# Fitting a minibinder to a greasy, basic site on a thioesterase

This site on a thioesterase from an Acidobacteriota bacterium combines oily side chains with many arginines and lysines. A binder must shield the oily groups from water while offering the positive charges either partners or access to solvent. All structures and outcomes here are computed predictions, plausible but not verified by experiment.

Target sequence: MLLFFRVAFIILRNLFRRRKDMLDASVLRLRVWPTDMDLNFHLNDGRYVSLTGLGRLDLMSRTRLLRRAIKRGWYPVVGGIVIRYRREIKAFEKFTLHSRIAGWDEKWFYFEHRFETNGTVAALAYSRGVMRNREGAVPARDVLALIGYNEPSPALPEIVSKFL

Starting binder sequence: QPSDTYLPVFPVEVNGRTVWVYLKFSDDIDDDEEDDLDALLAFFYADGSGPVTDPDERAEIRAKAREKADEIVDNQQ

Folding the sequences together gives this model.
């Protein structure tokens, strides 16, 4: 429920903002709320995964990919995520989630998600996603063509090659 | 006919009335209409009296929706 309304808020805000380039980073300003906590009063480990979804949504919405995909019956599917936790984010602590497209191959888009608090990295995650339709996976080239992007993928980080 | 889908976002107060803001998704909206907020948003009075159609009132609602969206997203920390 809470993430559902956050989704709507992000989409609405992006309608009022200029379209962003595909490779520009997304930055979300967040806080650890009681519904996000574990029993130790820190951001729940599984909640990090949910929050990366907001980062990917912001990227898709601000590039206009989301609306174009919805119109075509395409929907995003997460195919994997790897997270390295460096330090806990405490109850009520503010943090920023920095998300960017790290690159792509023929099928997958790879995303980097950096959780920062007080100028330091608290967690680093990589996720991969694909757009699907009724017929299966939409090739990455078709997604890129939909938003008019024709440059080659950036070099993928080593962690993506090893674990995704 | 292409189906319209409405996603509720939040209410705003305009001229003493409560108006619900919706995201509108429609097959009729071309990719080049992505910056036309009148095509992408729907507004309904909360009292059930129907859609907001007056262009000046719609413009006021858009301005309040922009302000509220920025506040919520930037302060939903």

Initially, the binder's strands and helix cover the target helix bearing Phe9, Leu12, Leu15 and Phe16, while an acidic binder loop faces target Arg64, Arg68, Lys71 and Arg72. Each trial modifies the best design so far, called the parent. Residues below belong to the binder unless identified as the target's.

## Trial 1: Position 8

The first strand takes methionine in place of Pro8, which only grazes target Ala8. Predicted affinity falls, and the starting design is kept. The binder adopts a different pose, with Met8 against target Val82 and Phe163. Losing proline's backbone constraint while adding a long hydrophobic chain may encourage this shift.

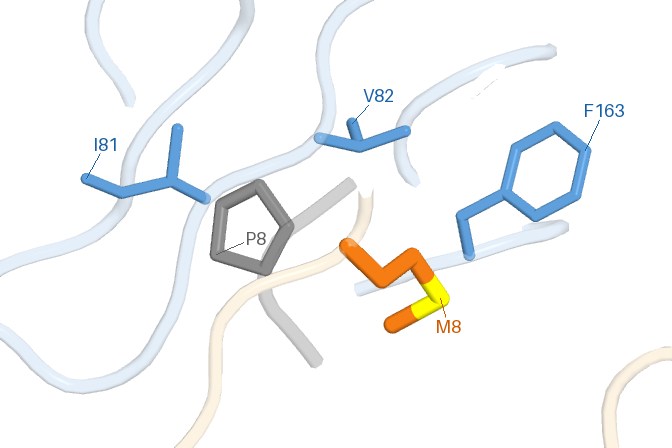
Methionine (orange) in place of Pro8 (gray) near target Ile81, Val82 and Phe163 (blue), with the parent overlaid on the new pose. Each close-up shows one of several predicted models, with close polar atoms joined by dashes; some don't hold up in repeat predictions, and the text doesn't count them.

## Trial 2: Positions 31, 34 and 66

This trial puts glutamate in place of Asp31 and glutamine in place of both Glu34 and Arg66. The original loop acids pair with target Arg72 and Arg68, respectively, and helical Arg66 rests on target Phe16. The set is predicted to impair binding and is dropped. Glu31 pairs with target Arg68, Gln34 hardly engages, and Gln66 keeps its packing. Losing a salt bridge overall is a plausible cause.

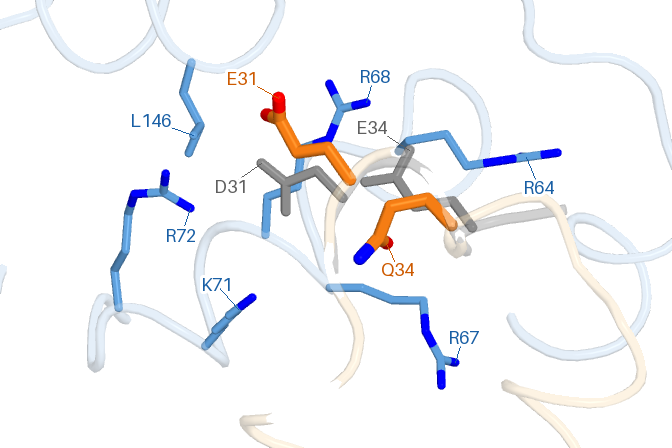
Glutamate in place of Asp31 and glutamine in place of Glu34, near target Arg64, Arg68 and Arg72.

## Trial 3: Positions 7, 25 and 72

The substitutions are methionine in place of Leu7, tyrosine in place of Phe25 and valine in place of Ile72. On the strands, Leu7 touches target Phe4, and Phe25 target Arg67 and Ile70; helical Ile72 meets target Phe9. Predicted affinity holds steady, so the parent stays. New contacts with target Ala8 and Met1 may offset packing lost on target Leu12 and Leu15.

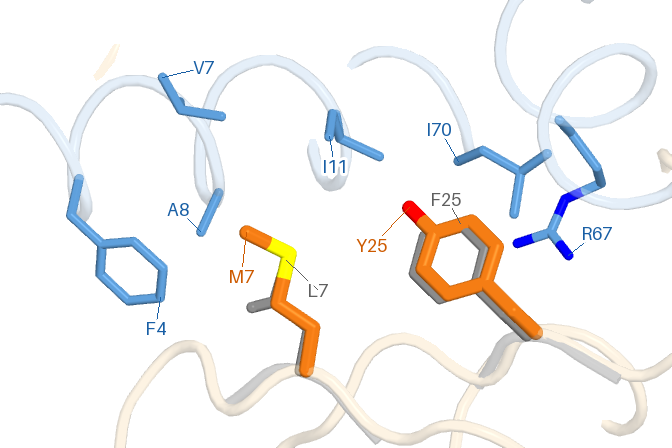
Tyrosine in place of Phe25 and methionine in place of Leu7, near target Phe4, Ala8, Arg67 and Ile70.

## Trial 4: Positions 28, 72 and 77

The binder receives asparagine in place of Asp28, threonine in place of Ile72 and methionine in place of Gln77. Loop residue Asp28 has no stable partner, Ile72 touches target Phe9, and terminal Gln77 lies along target residues 29 to 31, hydrogen bonding through its backbone to target Trp33.

Predicted affinity rises, and all three carry forward. Met77 packs against target Met1, Arg6, Ile10 and Leu30 and adds backbone hydrogen bonds to target Arg6 and Arg29. Thr72 also reaches target Met1, while Asn28 remains free. Burying methionine probably helps, although its effect is not isolated.

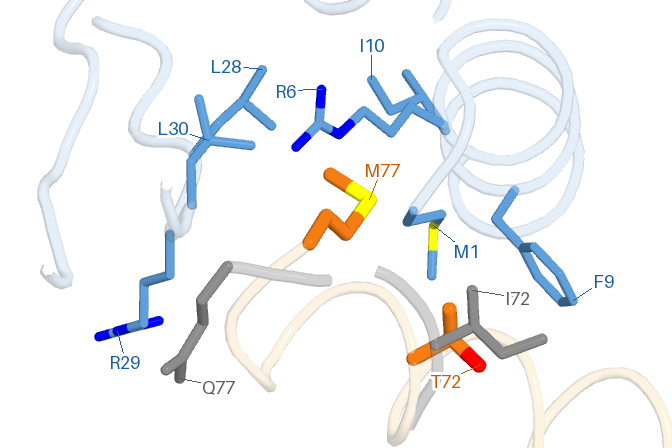
Methionine in place of Gln77 and threonine in place of Ile72, near target Met1, Arg6, Phe9, Ile10 and Leu30.

## Trial 5: Positions 10, 66 and 77

Tyrosine goes in place of both Phe10 and Met77, and methionine in place of Arg66. Strand residue Phe10 covers target Phe9 and Leu12, Arg66 meets target Phe16, and Met77 nestles by target Ile10 and Leu30. The combination is predicted to impair binding and is discarded. Met66 preserves its contact, but Tyr10 loses target Leu12 and Tyr77 moves to target Arg29 and Lys94. A rigid ring may fit poorly where methionine sits.

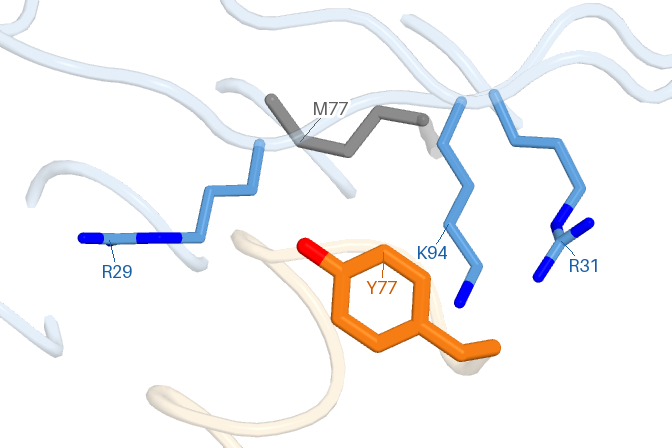
Tyrosine in place of Met77 near target Arg29, Arg31 and Lys94, with the parent overlaid on the new pose.

## Trial 6: Position 77

The sole substitution is glutamate in place of Met77, whose neighbors include target Arg6, Ile10 and Leu30. Predicted affinity falls, so methionine stays. Glu77 merely brushes target Arg31 and Trp33, and the terminal packing and hydrogen bonds disappear. Despite the nearby arginines, this spot appears to prefer a flexible, nonpolar chain to an acid.

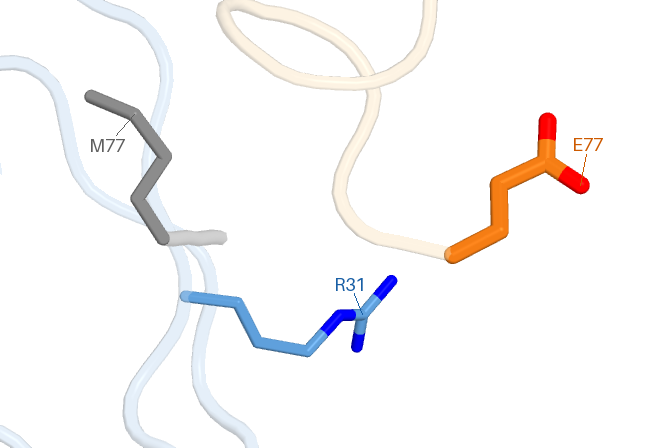
Glutamate in place of Met77 near target Arg31, with the parent overlaid on the new pose.

## Trial 7: Position 62

The helix takes lysine in place of Arg62, which scarcely reaches target Phe16. This is predicted to improve binding, and the variant becomes the parent. Lys62 is just as peripheral, so the contacts do not explain the gain.

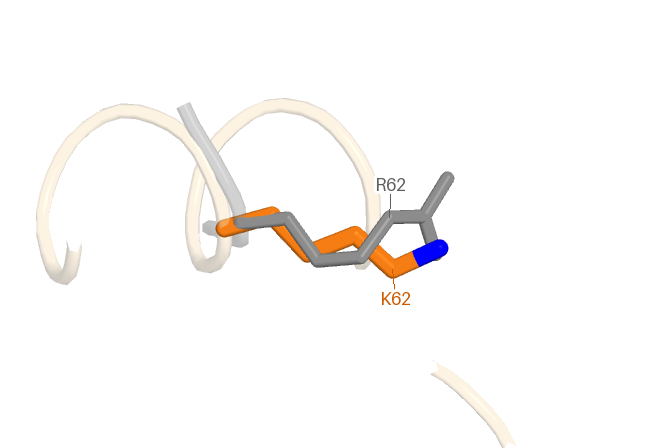
Lysine in place of Arg62, with no target residue near enough to show.

## Trial 8: Position 27

The loop receives proline in place of Asp27, a marginal neighbor of target Lys71. Predicted affinity is essentially unchanged, and the parent is retained. Pro27 makes equally little contact, suggesting that the acid here contributes little.

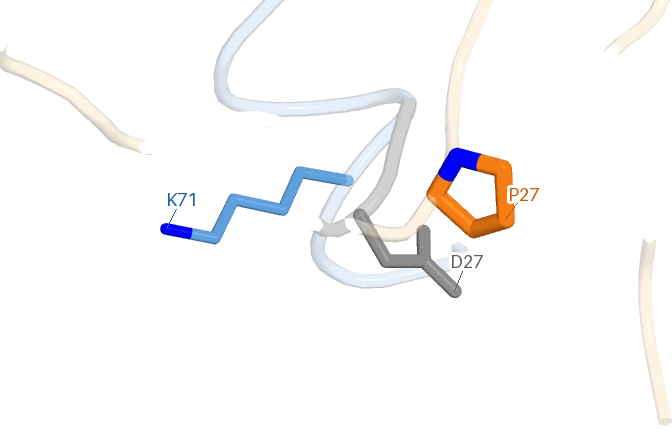
Proline in place of Asp27, beside target Lys71.

## Trial 9: Positions 10, 23 and 24

The strands take threonine in place of Phe10 and valine in place of both Leu23 and Lys24. Phe10 touches target Phe9 and Leu12; Leu23 touches target Ala8, Ile11 and Leu12; and the Lys24 backbone hydrogen bonds to target Arg67.

Predicted affinity rises, and all three are adopted. Thr10 retains only target Phe9, Val23 covers target Ile11, Leu12 and Leu15, and Val24 preserves the hydrogen bond. Leu7 and Val9 gain packing too. These smaller, beta-branched residues suit strands and may together let the sheet settle against the target helix.

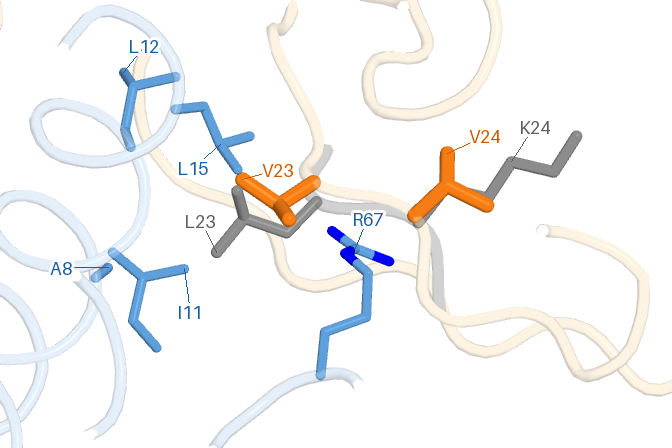
Valine in place of both Leu23 and Lys24, near target Ile11, Leu12, Leu15 and Arg67.

## Trial 10: Positions 24, 31 and 66

Glycine goes in place of both Val24 and Asp31, and phenylalanine in place of Arg66. Val24 hydrogen bonds to target Arg67, Asp31 pairs with target Arg68 and Arg72, and Arg66 contacts target Phe16. Predicted affinity falls sharply, leaving the parent in place. Phe66 keeps its contact, but the hydrogen bond and both salt bridges vanish. The glycines may also loosen the strand and loop.

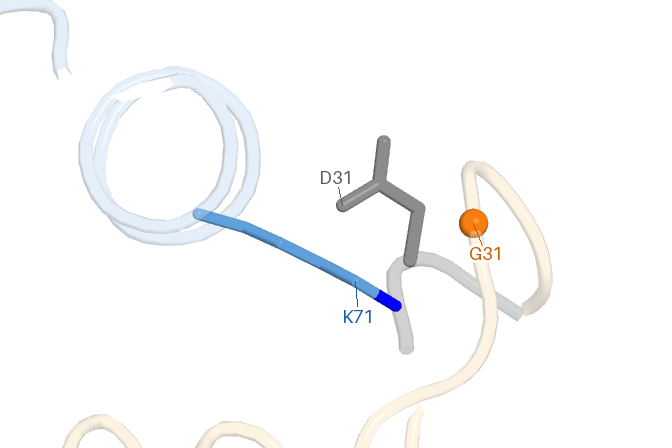
Glycine in place of Asp31 near target Lys71, with the parent overlaid on the new pose.

## Trial 11: Positions 34, 70 and 72

This variant has aspartate in place of Glu34, glutamate in place of Asp70 and isoleucine in place of Thr72. The original acids pair with target Arg68 and Arg17, respectively, and Thr72 touches target Met1 and Phe9. Little changes in predicted affinity, and the parent stands. All those contacts survive, suggesting that charge matters more than length for these two acids.

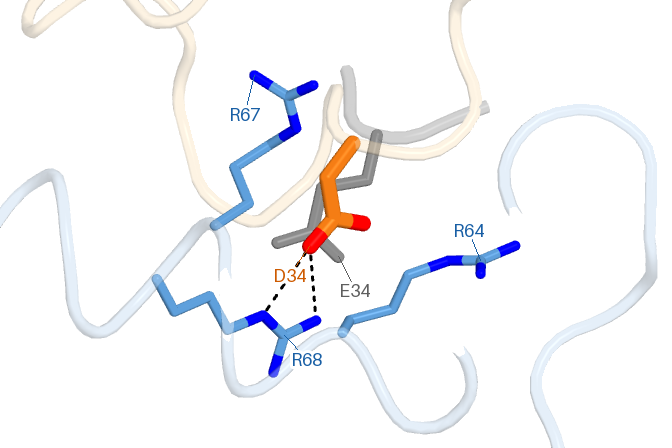
Aspartate in place of Glu34, near target Arg64, Arg67 and Arg68.

## Trial 12: Positions 34, 37 and 65

The substitutions are methionine in place of Glu34, arginine in place of Leu37 and tyrosine in place of Ala65. Glu34 pairs with target Arg68, loop residue Leu37 covers target Leu15 and Phe16, and helical Ala65 abuts that same phenylalanine. The set is predicted to impair binding severely and is rejected. No reliable pose emerges, so the new contacts are unknown. A lost acid, a charge on an oily patch and crowding by tyrosine could each contribute.

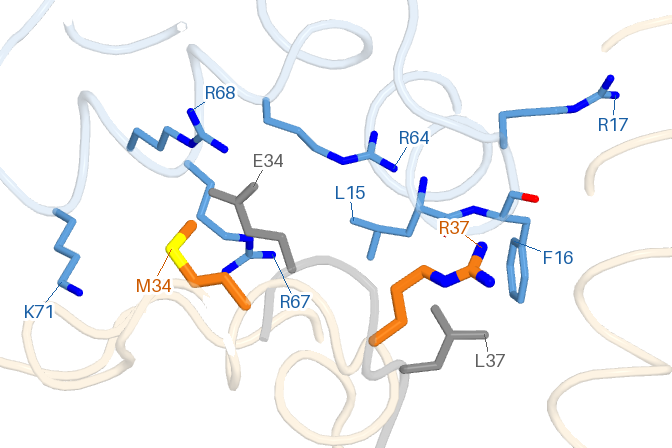
Arginine in place of Leu37 and methionine in place of Glu34, overlaid on the parent's pose near target Leu15, Phe16, Arg64 and Arg68.

## Trial 13: Positions 23, 31 and 74

The binder takes isoleucine in place of Val23, threonine in place of Asp31 and valine in place of Asp74. Val23 contacts target Ile11, Leu12 and Leu15; Asp31 pairs with target Arg68 and Arg72, and helical Asp74 with target Arg13. Predicted affinity falls steeply, and none is kept. Ile23 has the same partners, but all three salt bridges go, as does that between Asp30 and target Lys71. Lost charge pairing is the likeliest explanation.

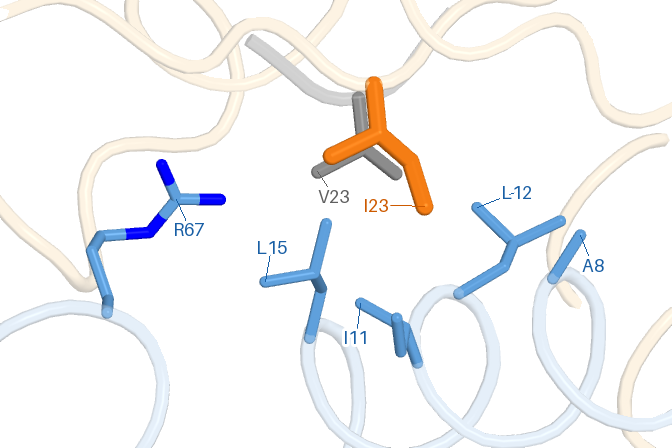
Isoleucine in place of Val23, near target Ile11, Leu12 and Leu15.

## Trial 14: Positions 9, 37 and 40

This trial puts glycine in place of Val9, tyrosine in place of Leu37 and phenylalanine in place of Leu40. Strand residue Val9 sits on target Ala8, Phe9 and Leu12, and both loop leucines touch target Leu15. Together they are predicted to impair binding greatly, so the parent remains. The rings keep the leucines' partners, but Gly9 disengages, Leu7 loses packing and Val24 loses its hydrogen bond. Removing valine may unseat the sheet, though the bulkier rings could share responsibility.

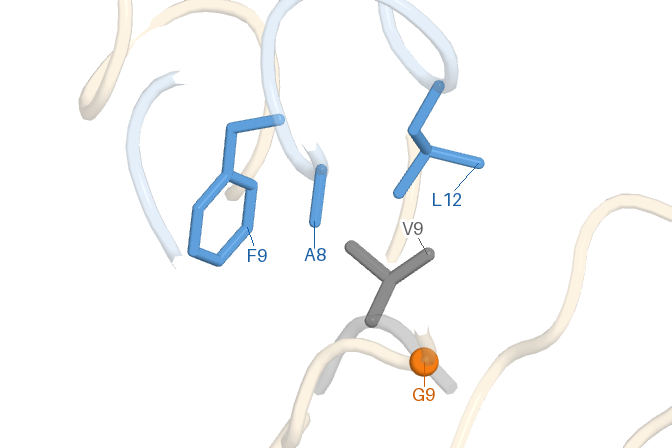
Glycine in place of Val9, opposite target Ala8, Phe9 and Leu12.

## Trial 15: Positions 66, 72 and 77

Lysine goes in place of Arg66, isoleucine in place of Thr72 and glutamine in place of Met77. Arg66 meets target Phe16; Thr72, target Met1 and Phe9; and Met77, target Arg6, Ile10, Leu30 and Trp33. A large fall in predicted affinity follows, and the set is dropped. Lys66 holds its contact, Ile72 loses target Met1, and Gln77 only skims target Arg29 and Arg31. Given trial 6, losing methionine is the leading suspect.

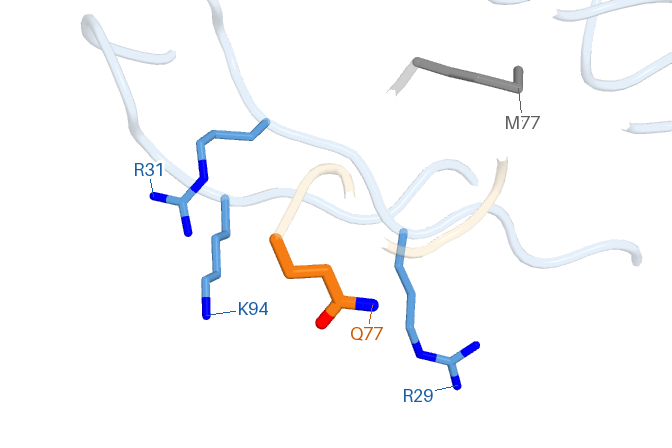
Glutamine in place of Met77 near target Arg29, Arg31 and Lys94, with the parent overlaid on the new pose.

## Trial 16: Position 62

The helix receives arginine in place of Lys62, at the fringe of target Phe16. Predicted affinity stays level, and lysine is retained. Arginine's contact is equally faint. Since this reverses trial 7 without a penalty, albeit in a different parent, any preference for lysine is doubtful.

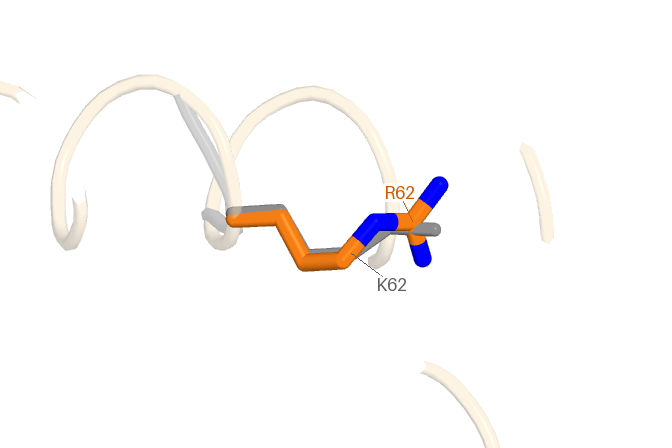
Arginine in place of Lys62, with no target residue close enough to draw.

## Trial 17: Position 27

The loop takes glutamine in place of Asp27, which lightly brushes target Lys71. The substitution is predicted to leave binding about the same and is not adopted. Gln27 lies against that lysine and hydrogen bonds to its backbone, but these contacts may only replace interactions with water.

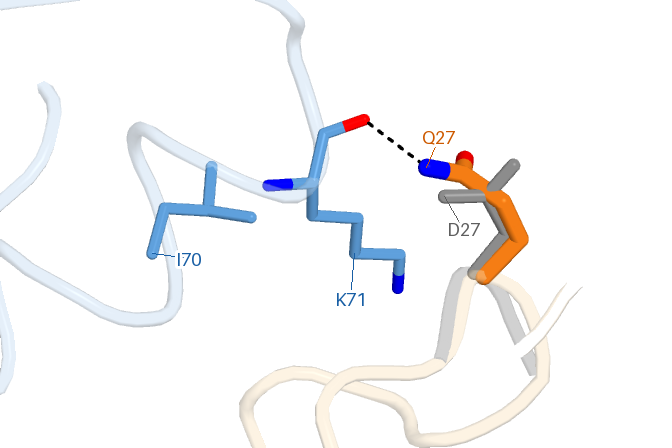
Glutamine in place of Asp27, near target Ile70 and Lys71.

## The resulting design

The best design comes from trial 9, with a confidently modelled interface and predicted affinity far above the start. Its substitutions give it Thr10, Val23, Val24, Asn28, Lys62, Thr72 and Met77.

Final binder sequence: QPSDTYLPVTPVEVNGRTVWVYVVFSDNIDDDEEDDLDALLAFFYADGSGPVTDPDERAEIKAKAREKADETVDNQM

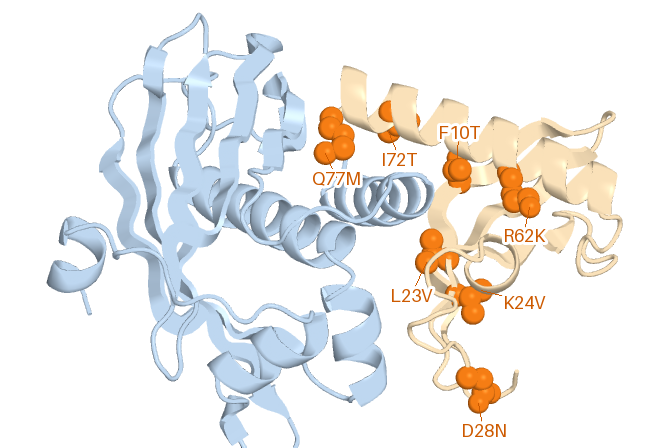
The final complex, with the target pale blue, the binder pale orange and side chains changed from the start as orange spheres.

## What this target wants from a binder

The predictions favor a hydrophobic face against the target helix from Phe4 to Phe16. Binder Leu7, Val9, Val21, Val23, Leu37, Leu40 and Leu41 supply it, alongside small Ala65 and Ala69. At position 77 they favor flexible, nonpolar methionine against target Ile10 and Leu30; variants carrying glutamine, glutamate or tyrosine there all fare worse.

Around this face, they favor acids at binder positions 30, 31, 34 and 35 for the target's basic cluster, and at 70 and 74 for target Arg17 and Arg13. Position 24 should preserve its backbone hydrogen bond to target Arg67, with an aromatic residue beside it at 25. Positions 27 and 72 appear more tolerant.

The predictions argue against neutralizing paired acids, putting glycine in the contacting strands, using methionine in place of Pro8, and adding positive charge at 37 together with bulk at 65. Most of these warnings come from combined substitutions, so the cost of each alone remains uncertain.